The binder covers a patch of the Legionella trehalose utilization protein where helical surface meets several loops, offering aromatic rings and small nonpolar residues with charged groups alongside. Every structure and verdict here comes from computation, and none has been checked at the bench.

Target sequence: MAARLKNKLSVLVWSEGTEPKEIYPMGINGHIASFLAEKADIDSQAISFSDDSFGIKKDTLKQADVLIWFGHKKHQDLPDEIANQIREAVERGMGFIALHSSHFSKPFKKILNTSGQWQSYRDTGEPEHIEILLPHHPIAAGITNFTIPQTEIYEEPFEVPPPDEVIMQGKWNENLISREVLTWQIHQGKIVYIRAGHEDYPIYFMPQMQRLIINSVYWTVSFNH

Starting binder, an 82-residue minibinder: MNKFEKKMEKRGYEKGNLDEFAVKIVNALFELEDEISGLDFYRLVDEGNEYIKENKDKEEDELKKEAVEYLAEKFEEAVEEA

The binder's second helix runs past the target's Pro135, His136, Ala141 and Gly142 to Arg211. Its third helix reaches from the target's Asp41 across Tyr218 and Pro138 toward the C-terminal tail. Each variant is made from the best design so far, the template, and compared with it.

## Position 22

The first variant has serine in place of Ala22, which rests against the target's His136. It is expected to be a weaker binder. The serine only grazes the histidine, and its hydroxyl probably pays for partial burial without finding a partner.

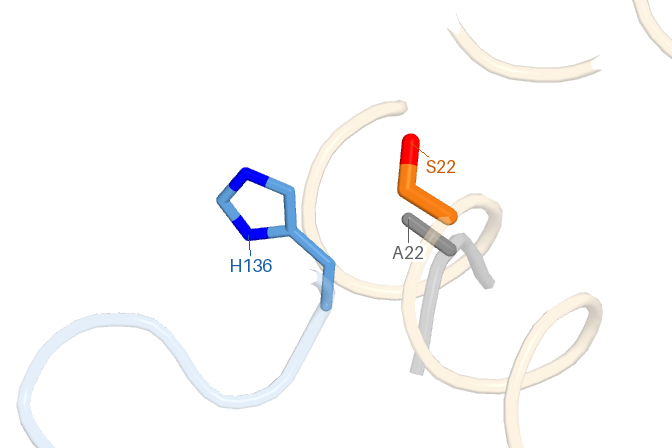
Serine in place of Ala22 beside the target's His136, with the old side chain gray, the new one orange and target residues blue. Only one of the repeated predictions is pictured each time, with dashes for its possible hydrogen bonds; some don't hold up in repeat predictions, and the text doesn't count them.

## Positions 33, 38 and 50

Next come proline in place of Glu33, valine in place of Gly38 and aspartate in place of Glu50. The old residues supply, respectively, a salt bridge to the target's Arg211, a backbone hydrogen bond to its Asp41 and contact with its His225. The variant comes out far behind in the prediction, with no reliable binding arrangement. Proline could disrupt the helix and valine could crowd the target, but the effects cannot be separated.

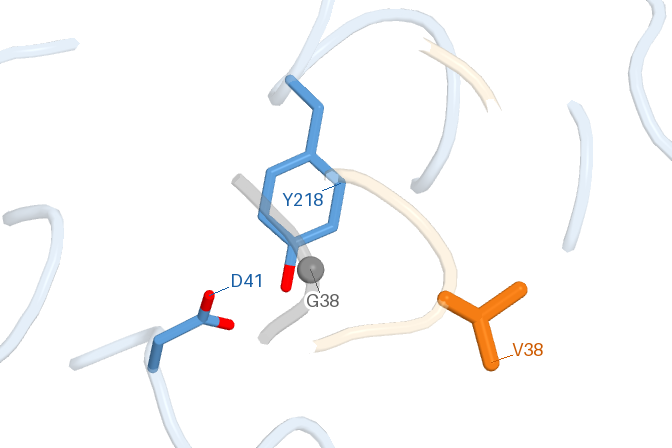
Valine in place of Gly38, laid onto the template's pose near the target's Asp41 and Tyr218.

## Position 42

Here threonine stands in place of Tyr42, which lies against the target's Pro138, Asn215 and Tyr218 and hydrogen-bonds to the asparagine. This is predicted to boost binding greatly, and the variant becomes the template. Threonine keeps Pro138 and Tyr218 while giving up Asn215. Elsewhere, the binder's Asn49 settles against the target's His136, and its Leu39 loses a backbone hydrogen bond to the target's Asp41. The smaller side chain may let the helix seat better.

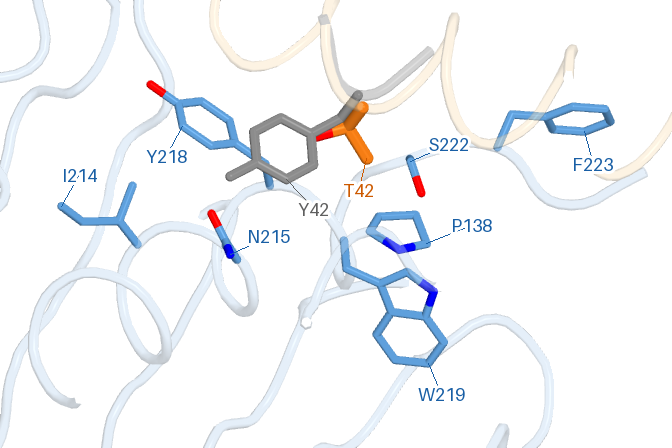
Threonine in place of Tyr42 among the target's Pro138, Asn215 and Tyr218.

## Position 43

Glutamine goes in place of Arg43, which has no persistent contact with the target in the Thr42 template. The mutation is computed to be strongly unfavorable, leaving no dependable pose. Contacts do not explain this, though the arginine might matter to the binder's own fold or charge balance.

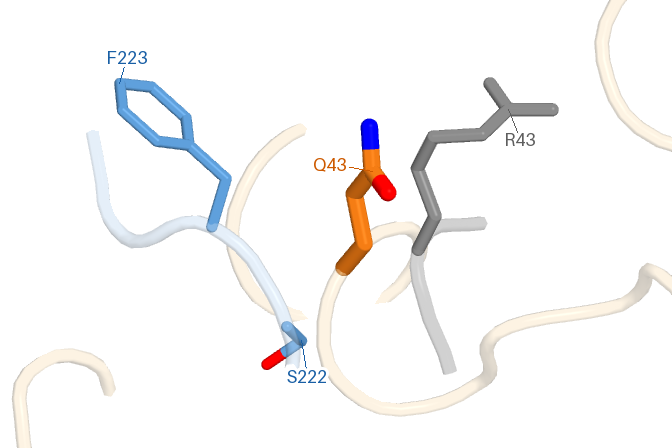
Glutamine in place of Arg43, overlaid on the template's pose near the target's Ser222 and Phe223.

## Position 45

This variant carries asparagine in place of Val45, which sits against the target's Pro138. It is far inferior by the score. Asparagine just brushes His136 and Pro138, the binder's Thr42 leaves Pro138, and its Asn49 loses both packing and a backbone hydrogen bond with His136. A polar amide seems a poor match for the proline ring, and the neighbors loosen with it.

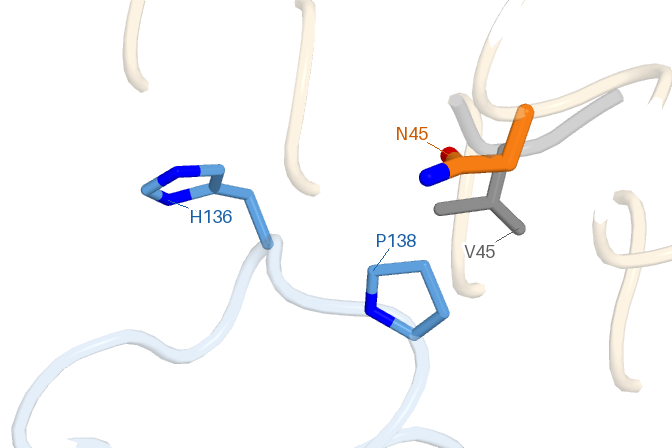
Asparagine in place of Val45 beside the target's His136 and Pro138.

## Positions 23, 38 and 50

Now we have asparagine in place of Val23, aspartate in place of Gly38 and serine in place of Glu50, whose target partners are Pro135, Asp41 and His225, respectively. A much weaker binder is expected. Asn23 still meets Pro135, while Ser50 hardly reaches His225. Asp38 forms a salt bridge with the target's Lys39 and both touches and hydrogen-bonds to Tyr218, but sits near the like charge of Asp41. The binder's Glu33 loses the bridge to Lys39 that it makes in this template, and Asn49 packs less against His136. Repulsion and competition for the lysine may contribute, though no mutation is isolated.

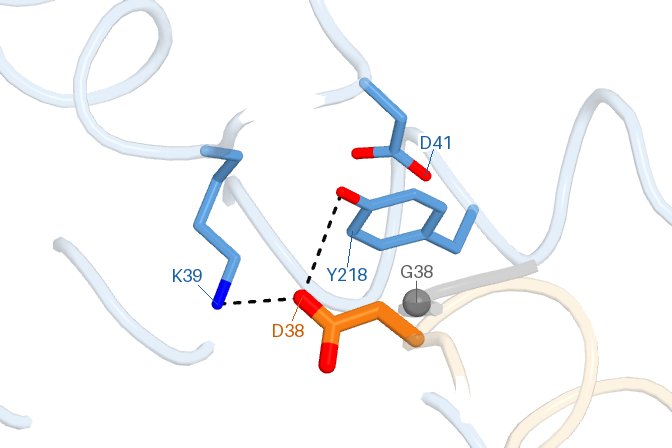
Aspartate in place of Gly38 with the target's Lys39, Asp41 and Tyr218.

## Positions 30, 37 and 41

The mutations are glutamine in place of Phe30, histidine in place of Ser37 and isoleucine in place of Phe41. Both phenylalanines cover the target's Ala141, Phe30 also reaches Gly142 and Arg211, and Ser37, in a loop, skims the target's Asp41. Together they are predicted to diminish binding sharply, and no trustworthy complex emerges. Losing the aromatic cover is a plausible cause, although the histidine could share the blame.

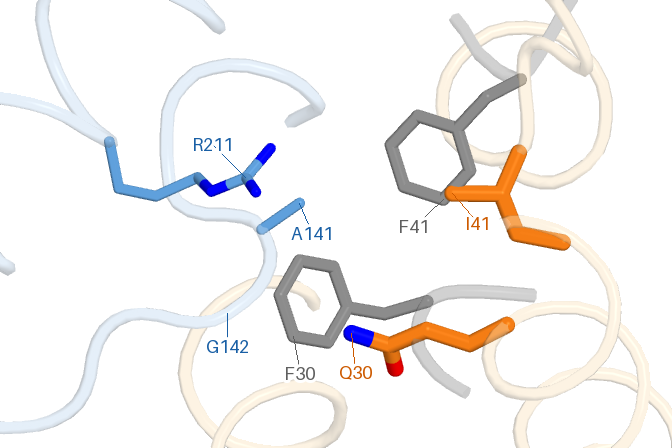
Glutamine in place of Phe30 and isoleucine in place of Phe41, superposed on the template's pose by the target's Ala141, Gly142 and Arg211.

## Positions 23, 37 and 47

This variant combines threonine in place of Val23, asparagine in place of Ser37 and aspartate in place of Glu47. The valine touches the target's Pro135, the serine lightly meets its Asp41, and the glutamate has no lasting partner there. In the prediction it falls far behind, with its placement uncertain. Threonine makes a nonpolar contact more polar and aspartate favors helices less than glutamate, but neither explanation is tested alone.

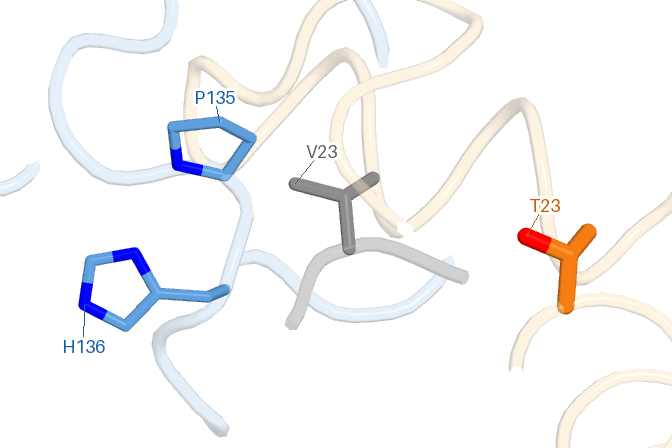
Threonine in place of Val23, set on the template's pose beside the target's Pro135 and His136.

## Position 50

Alanine goes in place of Glu50, which leans on the target's His225. The score is essentially unchanged, and the template stays. Alanine has no stable contact with the target, suggesting that this touch at the chain's end is worth little.

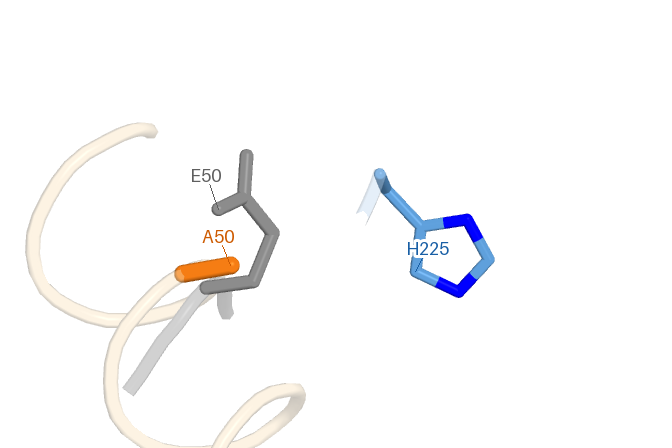
Alanine in place of Glu50 near the target's His225.

## Position 38

Here the only mutation is serine in place of Gly38, whose backbone hydrogen-bonds to the target's Asp41. It is computed to be unfavorable. Serine trades that bond for one to the target's Lys39 and contact with Tyr218. Meanwhile the binder's Glu33, Phe30 and Glu50 lose Lys39, Ala141 and His225, respectively. Even a small side chain appears to shift the binder, which would also fit the setbacks in variants carrying valine or aspartate here.

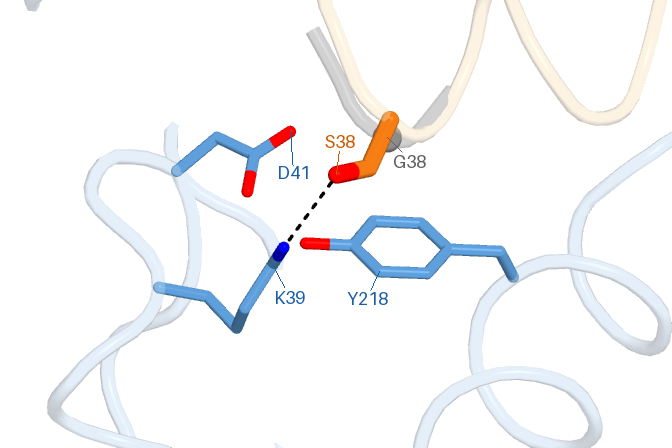
Serine in place of Gly38 among the target's Lys39, Asp41 and Tyr218.

## Position 39

Phenylalanine is tried in place of the binder's Leu39, which nestles against the target's Leu9 and Val221. The two designs come out about level in the prediction, so leucine remains. Phenylalanine keeps Val221, loses Leu9 and makes a backbone hydrogen bond to the target's Asp41. Either large hydrophobic residue seems to serve.

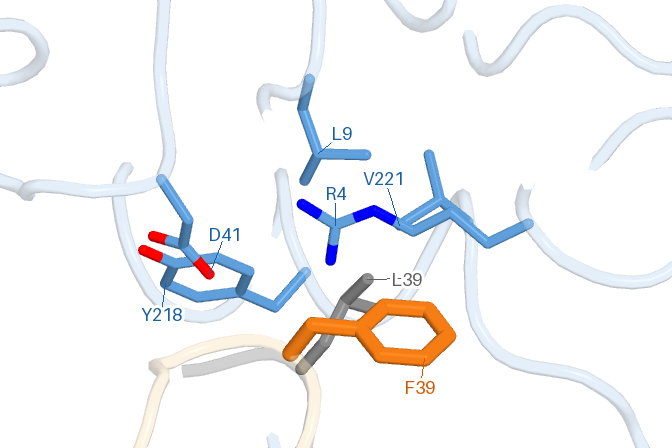
Phenylalanine in place of Leu39 near the target's Leu9, Asp41 and Val221.

## Position 22 again

This time it is phenylalanine in place of Ala22, against the target's His136. The variant is markedly inferior by the score. The ring does touch His136, but the binder's Asn49 loses its hold on that residue and Thr42 leaves the target's Pro138. The bulk probably props the third helix away. With the serine result, this suggests a spot for something both small and nonpolar.

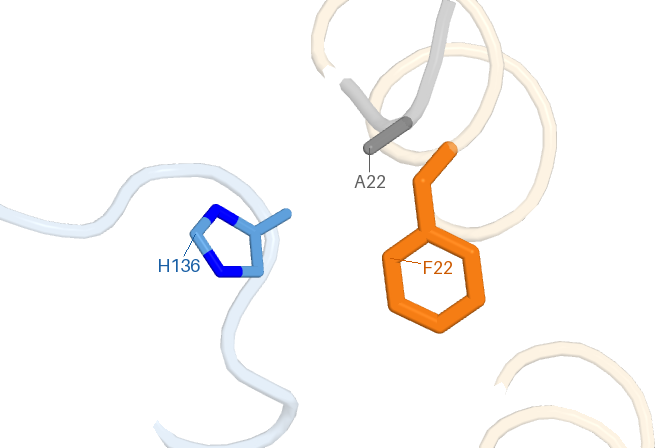
Phenylalanine in place of Ala22 beside the target's His136.

## Positions 38, 41 and 50

This variant has leucine in place of Gly38, valine in place of Phe41 and leucine in place of Glu50, at sites that meet the target's Asp41, Ala141 and His225, respectively. It is expected to be a far weaker binder, and its pose cannot be trusted. Crowding at position 38 and reduced cover over Ala141 are both reasonable suspects.

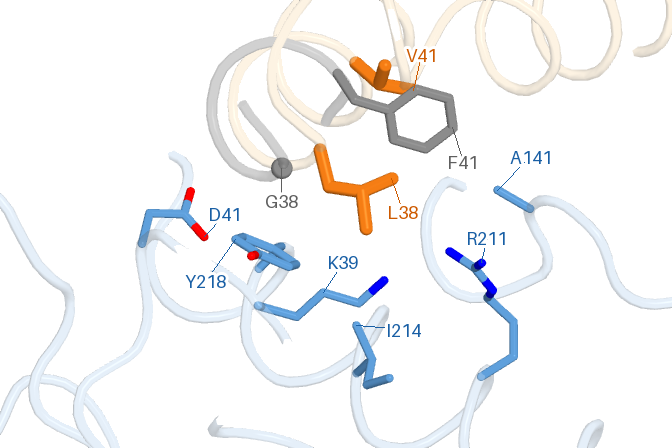
Leucine in place of Gly38 and valine in place of Phe41, with the target's Lys39, Asp41, Ala141 and Tyr218.

## Position 30

Proline goes in place of Phe30, which spans the target's Ala141, Gly142 and Arg211. The prediction puts it far behind the template. Proline retains only Ala141, and although the binder's Asn27 gains a hydrogen bond to the Gly142 backbone, Glu50 leaves the target's His225. The likely cost is the missing aromatic surface, compounded by proline's strain on a helix.

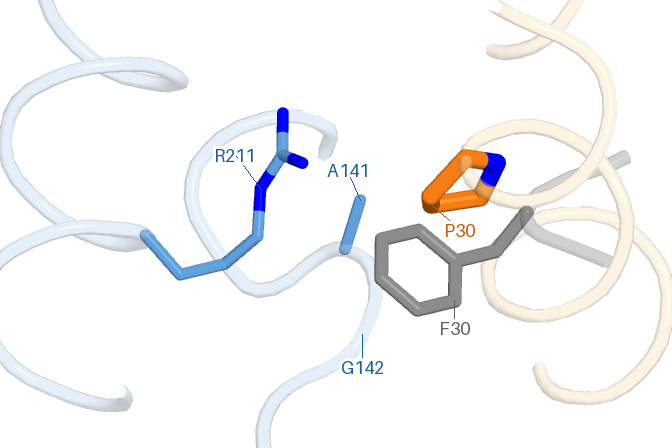
Proline in place of Phe30 facing the target's Ala141, Gly142 and Arg211.

## Position 45 again

Now tryptophan stands in place of Val45, over the target's Pro138. This is predicted to diminish binding greatly. The indole contacts His136 and Pro138 and hydrogen-bonds to the His136 backbone, yet the binder's Val26, Thr42 and Glu50 lose Ala141, Pro138 and His225, respectively. It appears too large, making its own contacts at the expense of others.

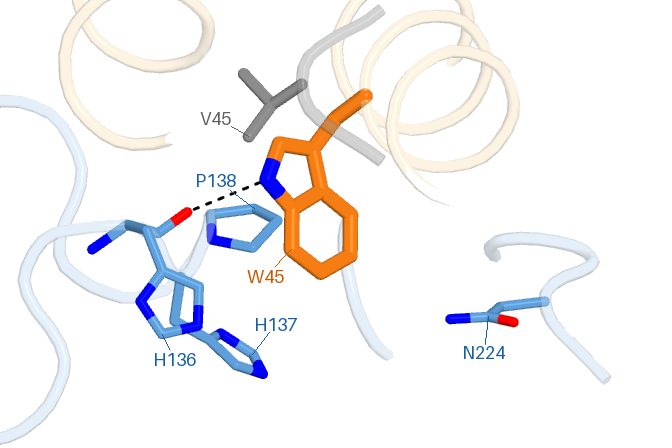
Tryptophan in place of Val45 against the target's His136 and Pro138.

## Positions 45, 46 and 47

Here we have isoleucine in place of Val45, glutamate in place of Asp46 and leucine in place of Glu47. The valine rests on the target's Pro138, the aspartate only skims Pro138, Ser222 and Phe223, and the glutamate makes no regular contact. The variant is expected to be a stronger binder and becomes the template. Ile45 keeps Pro138, Glu46 lies against Pro138 and Asn224 and hydrogen-bonds to Ser222, and Leu47 grazes Asn224. The binder's Phe30 loses Ala141, and Glu50 loses His225. Glutamate's longer reach and isoleucine's modest extra bulk may both help, but the credit belongs to the set.

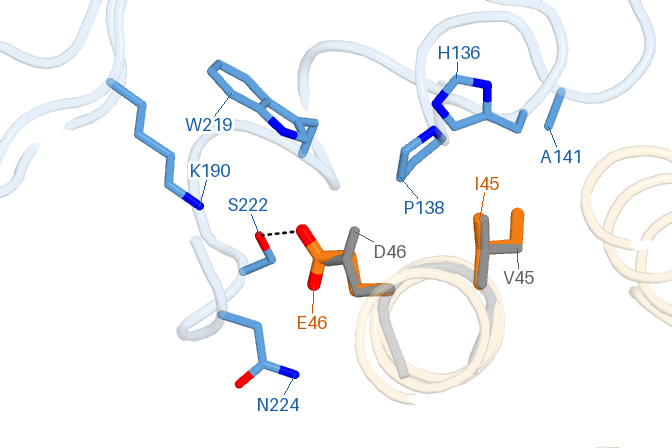
Glutamate in place of Asp46 and isoleucine in place of Val45, near the target's Pro138, Ser222 and Asn224.

## The resulting design

The best design overall carries Thr42, Ile45, Glu46 and Leu47. It is far superior to the start by the score, and its interface is predicted with confidence.

Final sequence: MNKFEKKMEKRGYEKGNLDEFAVKIVNALFELEDEISGLDFTRLIELGNEYIKENKDKEEDELKKEAVEYLAEKFEEAVEEA

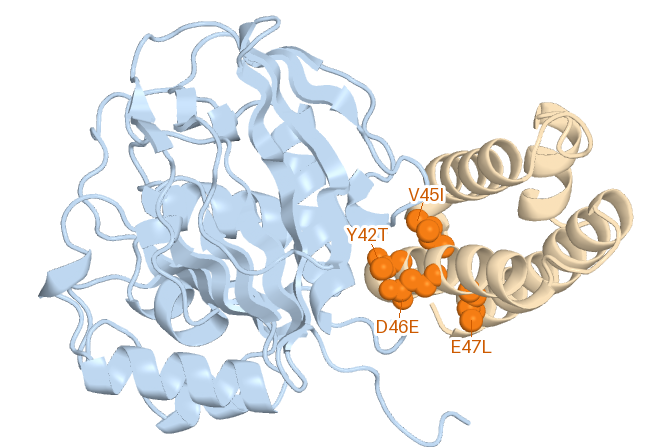
The final complex, with the target pale blue, the binder pale orange and side chains that differ from the start as orange spheres.

## What the target wants

The predictions favor a close, mostly nonpolar fit around the target's loop from Pro135 to Gly142. On the binder's second helix, that means small Ala22 against His136, aliphatic Val23 and Val26 along the loop, and aromatic Phe30 over Gly142 and Arg211. The binder's Glu33 adds salt bridges to the target's Lys39 and Arg211.

On the third helix, they favor glycine at 38 and leucine or phenylalanine at 39, with backbone hydrogen bonds to the target's Asp41. The binder's Phe41 covers Ala141, while compact threonine at 42 and a medium aliphatic residue at 45 meet Pro138. Its Glu46 and Asn49 supply hydrogen bonds to the target's Ser222 and His136 backbone. Arg43 is worth keeping for reasons the contacts do not reveal, whereas position 50 tolerates alanine.

The predictions disfavor polar or bulky residues at binder positions 22 and 45, a side chain at 38, and proline at 30. On this surface, a new contact seems a poor bargain when it unseats those already there.